Substitutions in a nanobody against 8-oxo-dGTP diphosphatase

The target is 8-oxo-dGTP diphosphatase from Candidatus Roizmanbacteria.

Target sequence: MYEQYLIVYCLAAFIIDSKNRILIVKKSSSEQIDAGMWVVPGGKVHQDEHVVDALKREVKEEVGLSVVSFQWIGEDVFKNSGKYFHGAHFMCKVKSSKKIVLENKLEDFRWITKNEVDGFQIPKGIKRDILNVFKNYRLQ

Starting nanobody, numbered sequentially rather than by an antibody scheme: QVQLQESGGGLVQAGGSLRLSCAVSGISFSGSSMYWYRQAPGKQRELVAIITKKGSIDYADSAKGRFTISRDNTKNTVYLQMDNLKPEDTAVYYCNALYDDDEYWGQGTQVTVSS

The two are predicted to dock like this:
């Protein structure tokens, strides 16, 4: 007998600029997950969509930026509202870090340094991954 | 030229209150997200409070319940109301604006809380 359970495939984009800063965005307080907190861009992989195409689409939709390179840096698994979320995490570089255009459900953005991370209300798992990116991945 | 001018600092006894102001010129204030940072001697600058251009507010853990950020777009001014001040709140307080992808900083105002 086969068991079935619901998995939501999603992604997170850790976008690094030329000044070794990572882009964080503030979610609306009306969002379902991490409401009102600072997170990284990301979202669900659509049916019939490859995760890299979803990465480029989500970054463009949420912050108006164009991904030019990416590296898989890990994954996260969490449960919310009876569903298991499996998230692919990517470190990304963009064509230009200027001209941020936020999707309506995002209220603000900031490029932050490593030293600023602890001052923002960032979910524990995302904060850990931001700090890992600063530790292990640098721009030349 | 963009200018951020803080005021309202000073010496206050523990348990007292101060209201900081930051007047902004040279950029669109209503299009700016406004931040308060502070820096105590020998420490790194730390975030205190945020009020975004869309009006959302966030506080650092050290400020929650005691500090209130607000803005008045008709006066191009952001405020930090600080209540129940403690000696560990002693620092230079800086106003910071994010506008059109650029950051701007004020010169800072000293807050000293005596025990």
């Amino acid at each position: 007998m086969y068991e079935q359970y619901l998995i939501v495939y999603c992604l997170a984009a850790f976008i690094i600029d030329s000044k070794n800063r990572i882009l964080i965005v503030k979610k609306s307080s009306s969002e379902q997950i991490d409401a009102g907190m600072w997170v990284v861009p990301g979202g669900k992989v659509h049916q019939d969509e490859h995760v890299v195409d979803a990465l480029k689409r989500e970054v463009k939709e949420e912050v108006g930026l164009s991904v030019v390179s990416f590296q898989w840096i890990g994954e996260d698994v969490f449960k919310n509202s009876g569903k298991y979320f499996h998230g692919a995490h990517f470190m990304c570089k963009v064509k230009s870090s200027k001209k941020i255009v936020l999707e309506n459900k995002l209220e603000d953005f900031r490029w932050i340094t490593k030293n600023e991370v602890d001052g923002f209300q960032i979910p524990k798992g995302i904060k850990r991954d931001i700090l890992n990116v600063f530790k292990n991945y640098r721009l030349q | 030229q963009v200018q951020l001018q803080e005021s309202g600092g000073g010496l206050v006894q523990a348990g007292g209150s101060l209201r900081l102001s930051c007047a902004v010129s040279g950029i669109s204030f209503s299009g700016s997200s406004m931040y308060w940072y502070r820096q105590a001697p020998g420490k790194q600058r730390e975030l205190v409070a945020i009020i975004t251009k869309k009006g959302s507010i966030d506080y650092a853990d050290s400020a929650k319940g005691r500090f209130t950020i607000s803005r008045d777009n008709t006066k191009n001014t952001v405020y930090l109301q600080m209540d129940n001040l403690k000696p560990e709140d002693t620092a230079v307080y800086y106003c910071n604006a994010l506008y059109d992808d650029d950051e701007y900083w004020g010169q800072g105002t000293q807050v000293t809380v005596s025990s």

All structures and outcomes here are computed predictions, untested by experiment.

1. What does L98H, in the nanobody's CDR3, do to the starting design? Result: The ranking is essentially unchanged, so the starting design remains the current lead. Histidine keeps leucine's contact with target F109 and adds hydrogen bonds to that residue's backbone and to target D108. Binder K54 also gains a bond to the backbone of target N104. Losses elsewhere may offset these gains: binder T52, D61 and D102 lose contacts with target D108, Q121 and K98, respectively.

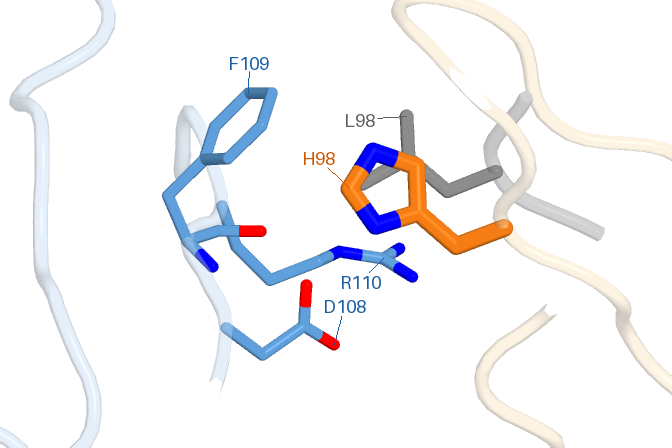
L98H near target D108, F109 and R110, with the old side chain gray, the new one orange and target residues blue. In every panel, a dashed line is a polar contact in that particular model; the text follows the consensus of the predictions, so the two can differ.

2. How does Y35N in CDR1 fare together with K54G and Y59K in CDR2? Result: The design ranks far worse. In the current lead, Y35 hydrogen-bonds to target D108 and lies against target R110, while K54 only grazes the target and Y59 bonds to target Q121 through its own backbone. Losing the Y35 side chain is a plausible cause, but no substitution is isolated and the new complex cannot be modelled reliably.

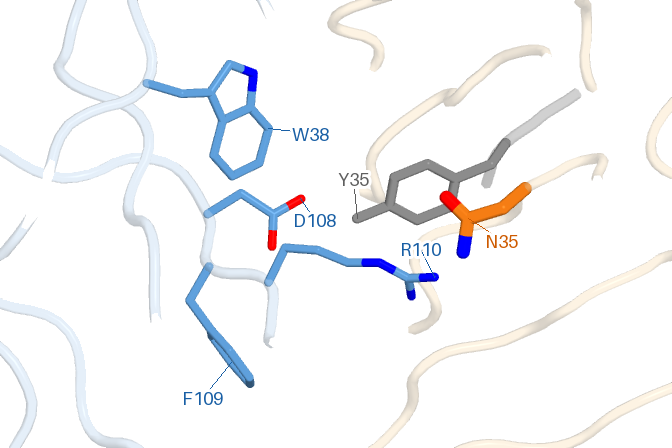
Y35N beside target W38, D108, F109 and R110.

3. What follows from D101L in CDR3? Result: It is predicted to impair binding severely. The aspartate rests against target K98 and hydrogen-bonds to the backbone of target K99. Leucine's side chain cannot form such a bond, which suggests that this spot needs a polar group, although the variant's placement is uncertain.

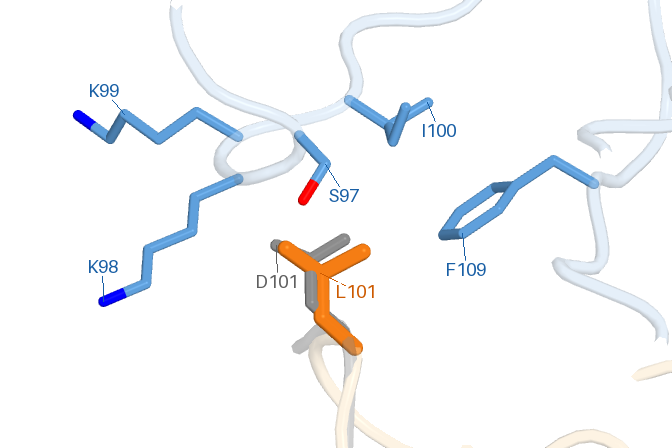
D101L with target K98, K99, I100 and F109.

4. What is the effect of S33G in CDR1? Result: The design ranks much worse, with no dependable binding geometry. Glycine removes the hydroxyl from a residue that hydrogen-bonds to target D108, and it may also loosen the loop. Either could account for the decline.

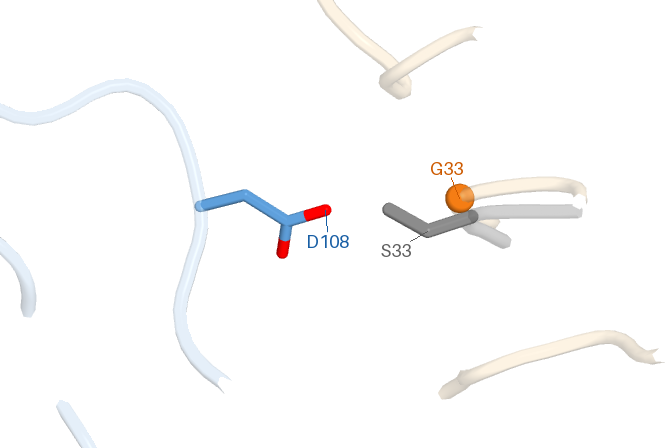
S33G next to target D108.

5. How does the design respond to N96R in CDR3? Result: Predicted binding is greatly impaired. The asparagine hydrogen-bonds to target R110. Arginine would put a long, positive side chain beside another, so crowding or repulsion is a reasonable inference, though there is no trustworthy structure to confirm it.

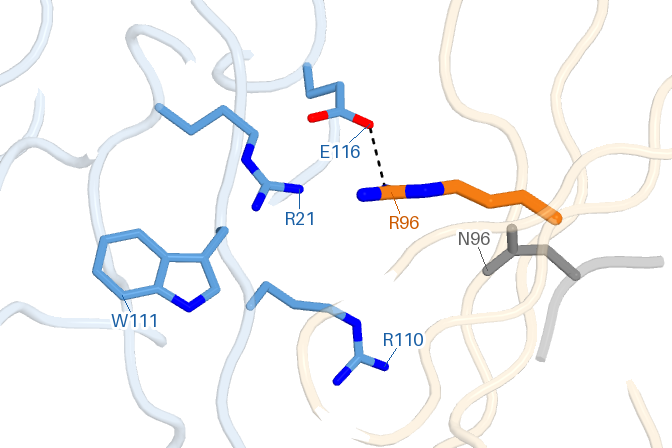
N96R near target R21, R110, W111 and E116.

6. What happens when I50L in CDR2 joins D101N and D102N in CDR3? Result: The design ranks far better and becomes the current lead. L50 touches target W38 and F120, as isoleucine does. N101 hydrogen-bonds to the target backbone at I100 instead of K99, and nestles against target K99, I100 and F109. N102 gives up the salt bridge to target K98 and has no stable partner. Binder Q44 gains a hydrogen bond to target N115, while binder D61 loses its bond to target Q121. The new fit at 101 may help, but the substitutions share the credit.

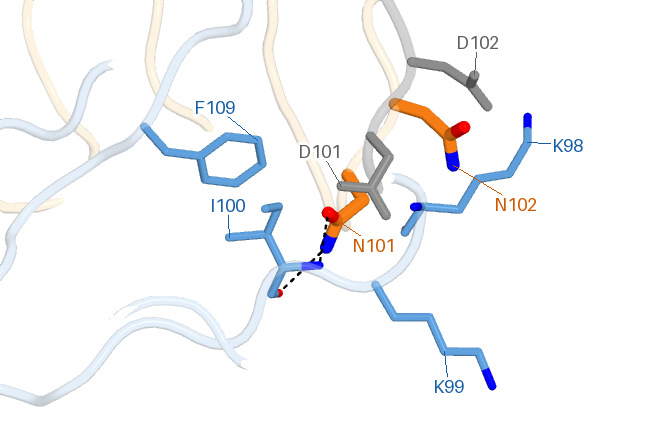
D101N and D102N alongside target K98, K99, I100 and F109.

7. What comes of S56A and Y59G in CDR2 plus N96I in CDR3? Result: Together they are predicted to impair binding sharply. Alanine and isoleucine lack the polar groups with which S56 and N96 bond to target E107 and R110, and glycine may loosen the backbone that bonds to target Q121. The new arrangement is uncertain, and these effects cannot be separated.

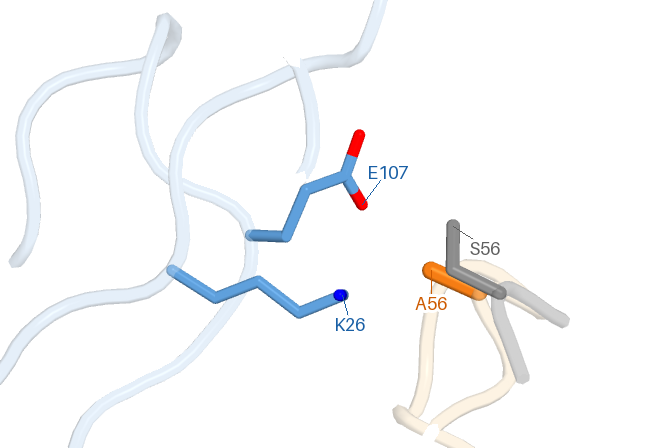
S56A beside target K26 and E107.

8. How does D58Q in CDR2 compare with the current lead? Result: It ranks far worse. Glutamine retains the hydrogen bond to target W38 and adds bonds to target Q121, but aspartate's salt bridge with target K26 disappears, as does the backbone bond from binder Y59 to target Q121. A short, negative side chain appears to matter more here than extra hydrogen bonds.

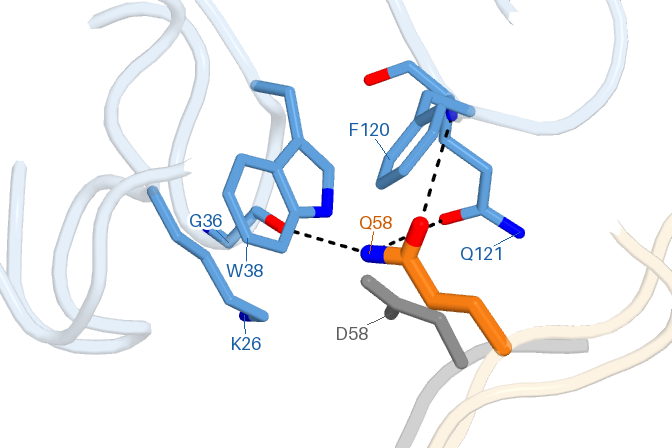
D58Q among target K26, W38, F120 and Q121.

9. What does E103D in CDR3 change? Result: It is predicted to improve binding and is carried into the current lead. Both acids form a salt bridge with target R110, so the contacts do not explain the gain. The shorter aspartate might lose less freedom of movement in making that bridge.

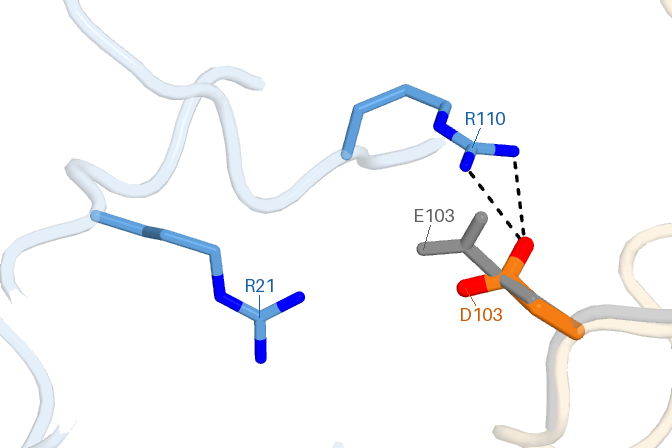
E103D with target R21 and R110.

10. How does Y35R in CDR1 fare? Result: This design ranks much worse and cannot be placed on the target with confidence. Tyrosine hydrogen-bonds to target D108 while leaning on target R110. Arginine could in principle pair with the acid, but it lacks the aromatic ring and may repel R110.

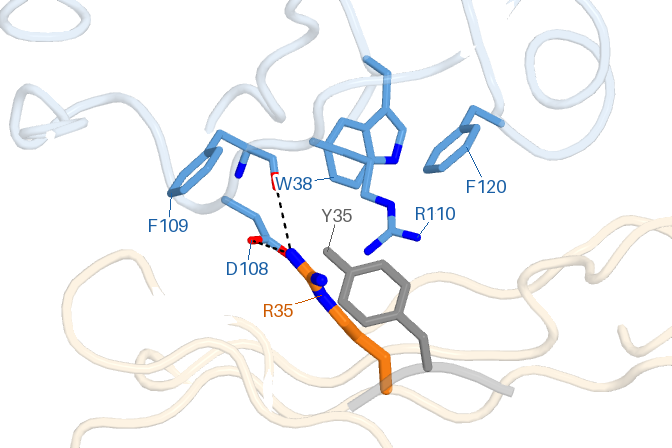
Y35R near target W38, D108, R110 and F120.

11. What does L98H in CDR3 do in the current lead? Result: The design ranks better and takes over as the current lead. Histidine stays against target F109 and adds a hydrogen bond to target D108, while binder K54 gains one to the backbone of target N104. Binder N96 loses its bond to target R110, which therefore seems dispensable. Similar gains bring no advantage in design 1, where other contacts are lost, so histidine's value apparently depends on the surrounding sequence.

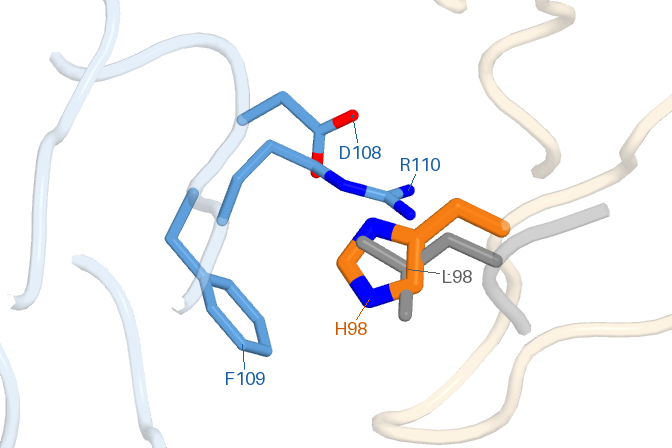
L98H beside target D108, F109 and R110.

12. What happens with L50I in CDR2 and H98F and N101T in CDR3? Result: Predicted binding is strongly impaired. I50 reaches target F120 as well as W38, whereas L50 now contacts only W38. F98 lies against target F109 and R110 but cannot bond to D108, and T101 merely brushes the target, losing the bond to its I100 backbone. Among other shifts, binder Y35 and T52 lose hydrogen bonds to target D108 and E107, while binder N96 regains its bond to target R110. The polar losses may outweigh the added packing, though no single substitution can be blamed.

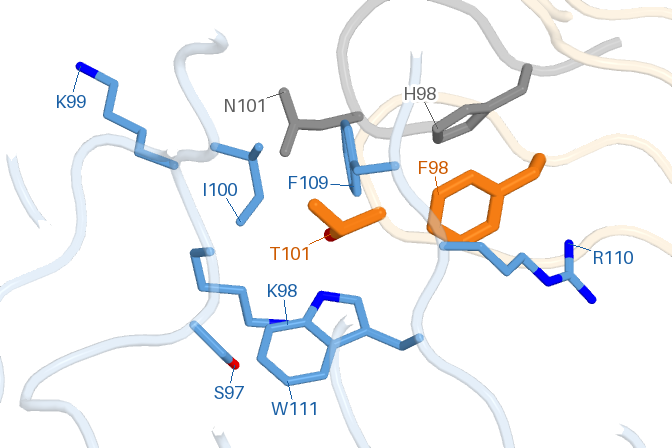
N101T and H98F with target K99, I100, F109 and R110.

13. What is the effect of K53G in CDR2? Result: The design ranks about level with the current lead, and the substitution is not kept. Lysine only skims target E107 and glycine makes no lasting contact, so this side chain probably contributes little.

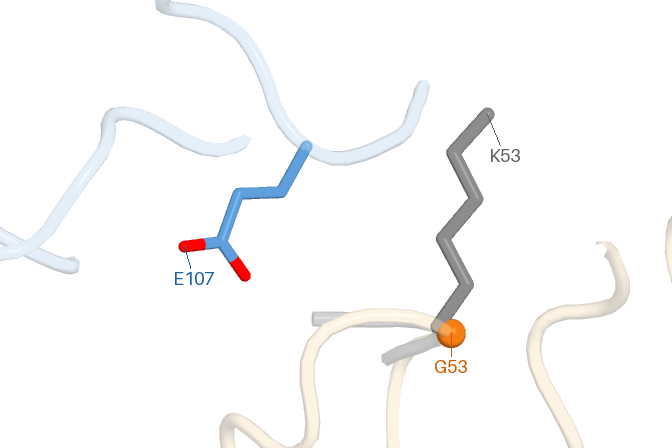
K53G next to target E107.

14. How do L50F and S56Y in CDR2 fare with D103E in CDR3? Result: The design ranks far worse, and its binding geometry is unresolved. Large rings replace the leucine against target W38 and the serine bonded to target E107, which could crowd the interface. D103E also undoes the favorable shortening of the acid paired with target R110, so the rings may not be solely responsible.

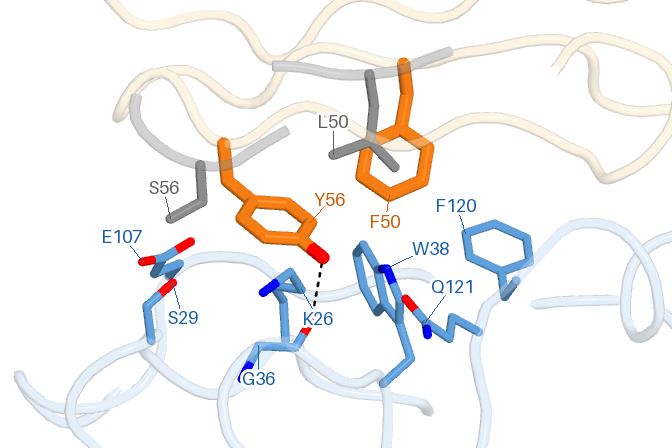
S56Y and L50F near target K26, W38, E107 and F120.

15. What follows from combining Y35K in CDR1, L50F in CDR2 and D103E in CDR3? Result: They are predicted to impair binding heavily. Lysine replaces the tyrosine that engages target D108 and R110, phenylalanine adds bulk beside target W38, and glutamate lengthens the acid paired with target R110. Any of these could contribute, and no reliable complex emerges to distinguish them.

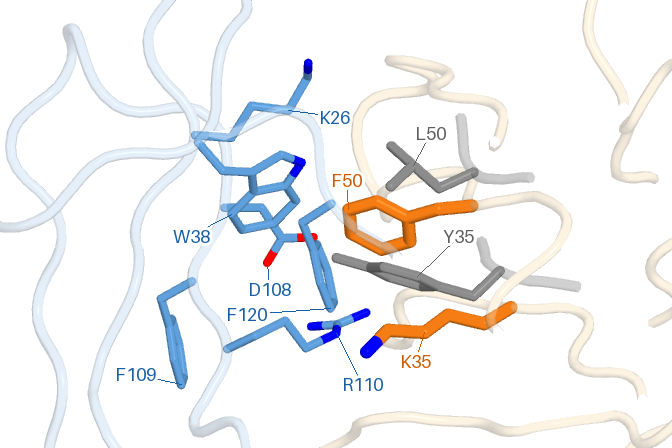
Y35K and L50F beside target W38, D108, R110 and F120.

The best design overall is design 11, which carries I50L, L98H, D101N, D102N and E103D. It ranks far better than the starting nanobody, and its interface is predicted with confidence.

Final sequence: QVQLQESGGGLVQAGGSLRLSCAVSGISFSGSSMYWYRQAPGKQRELVALITKKGSIDYADSAKGRFTISRDNTKNTVYLQMDNLKPEDTAVYYCNAHYDNNDYWGQGTQVTVSS

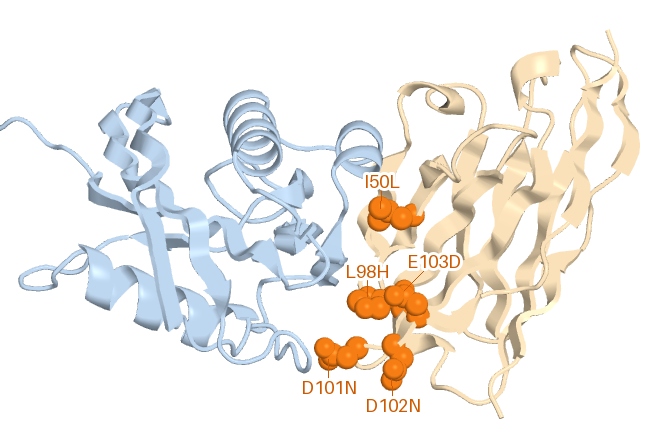
The whole final complex, with the target pale blue, the binder pale orange and side chains that differ from the start as orange spheres.

What does this target want from a binder? The predictions favor closely fitted polar partners for the target stretch from E107 to R110. Binder T52 and S56 offer small hydroxyl groups to target E107, and binder S33, Y35 and H98 hydrogen-bond to target D108, with the histidine helping only in the later background. Target R110 is met by the ring of binder Y35 and an acid at binder position 103, preferably aspartate.

Around that stretch, the predictions favor aspartate at binder position 58 for target K26 and W38. The best design also has an aliphatic side chain at 50 against target W38, framework L47 against target F120, and asparagine at 101 bonded to the backbone of target I100, though none of these choices is tested alone.

The predictions argue against glycine at binder position 33, leucine at 101, glutamine at 58, and positive side chains at 35 or 96 near target R110. Large aromatics at 50 and 56 also look unfavorable, but that evidence comes only from combined substitutions.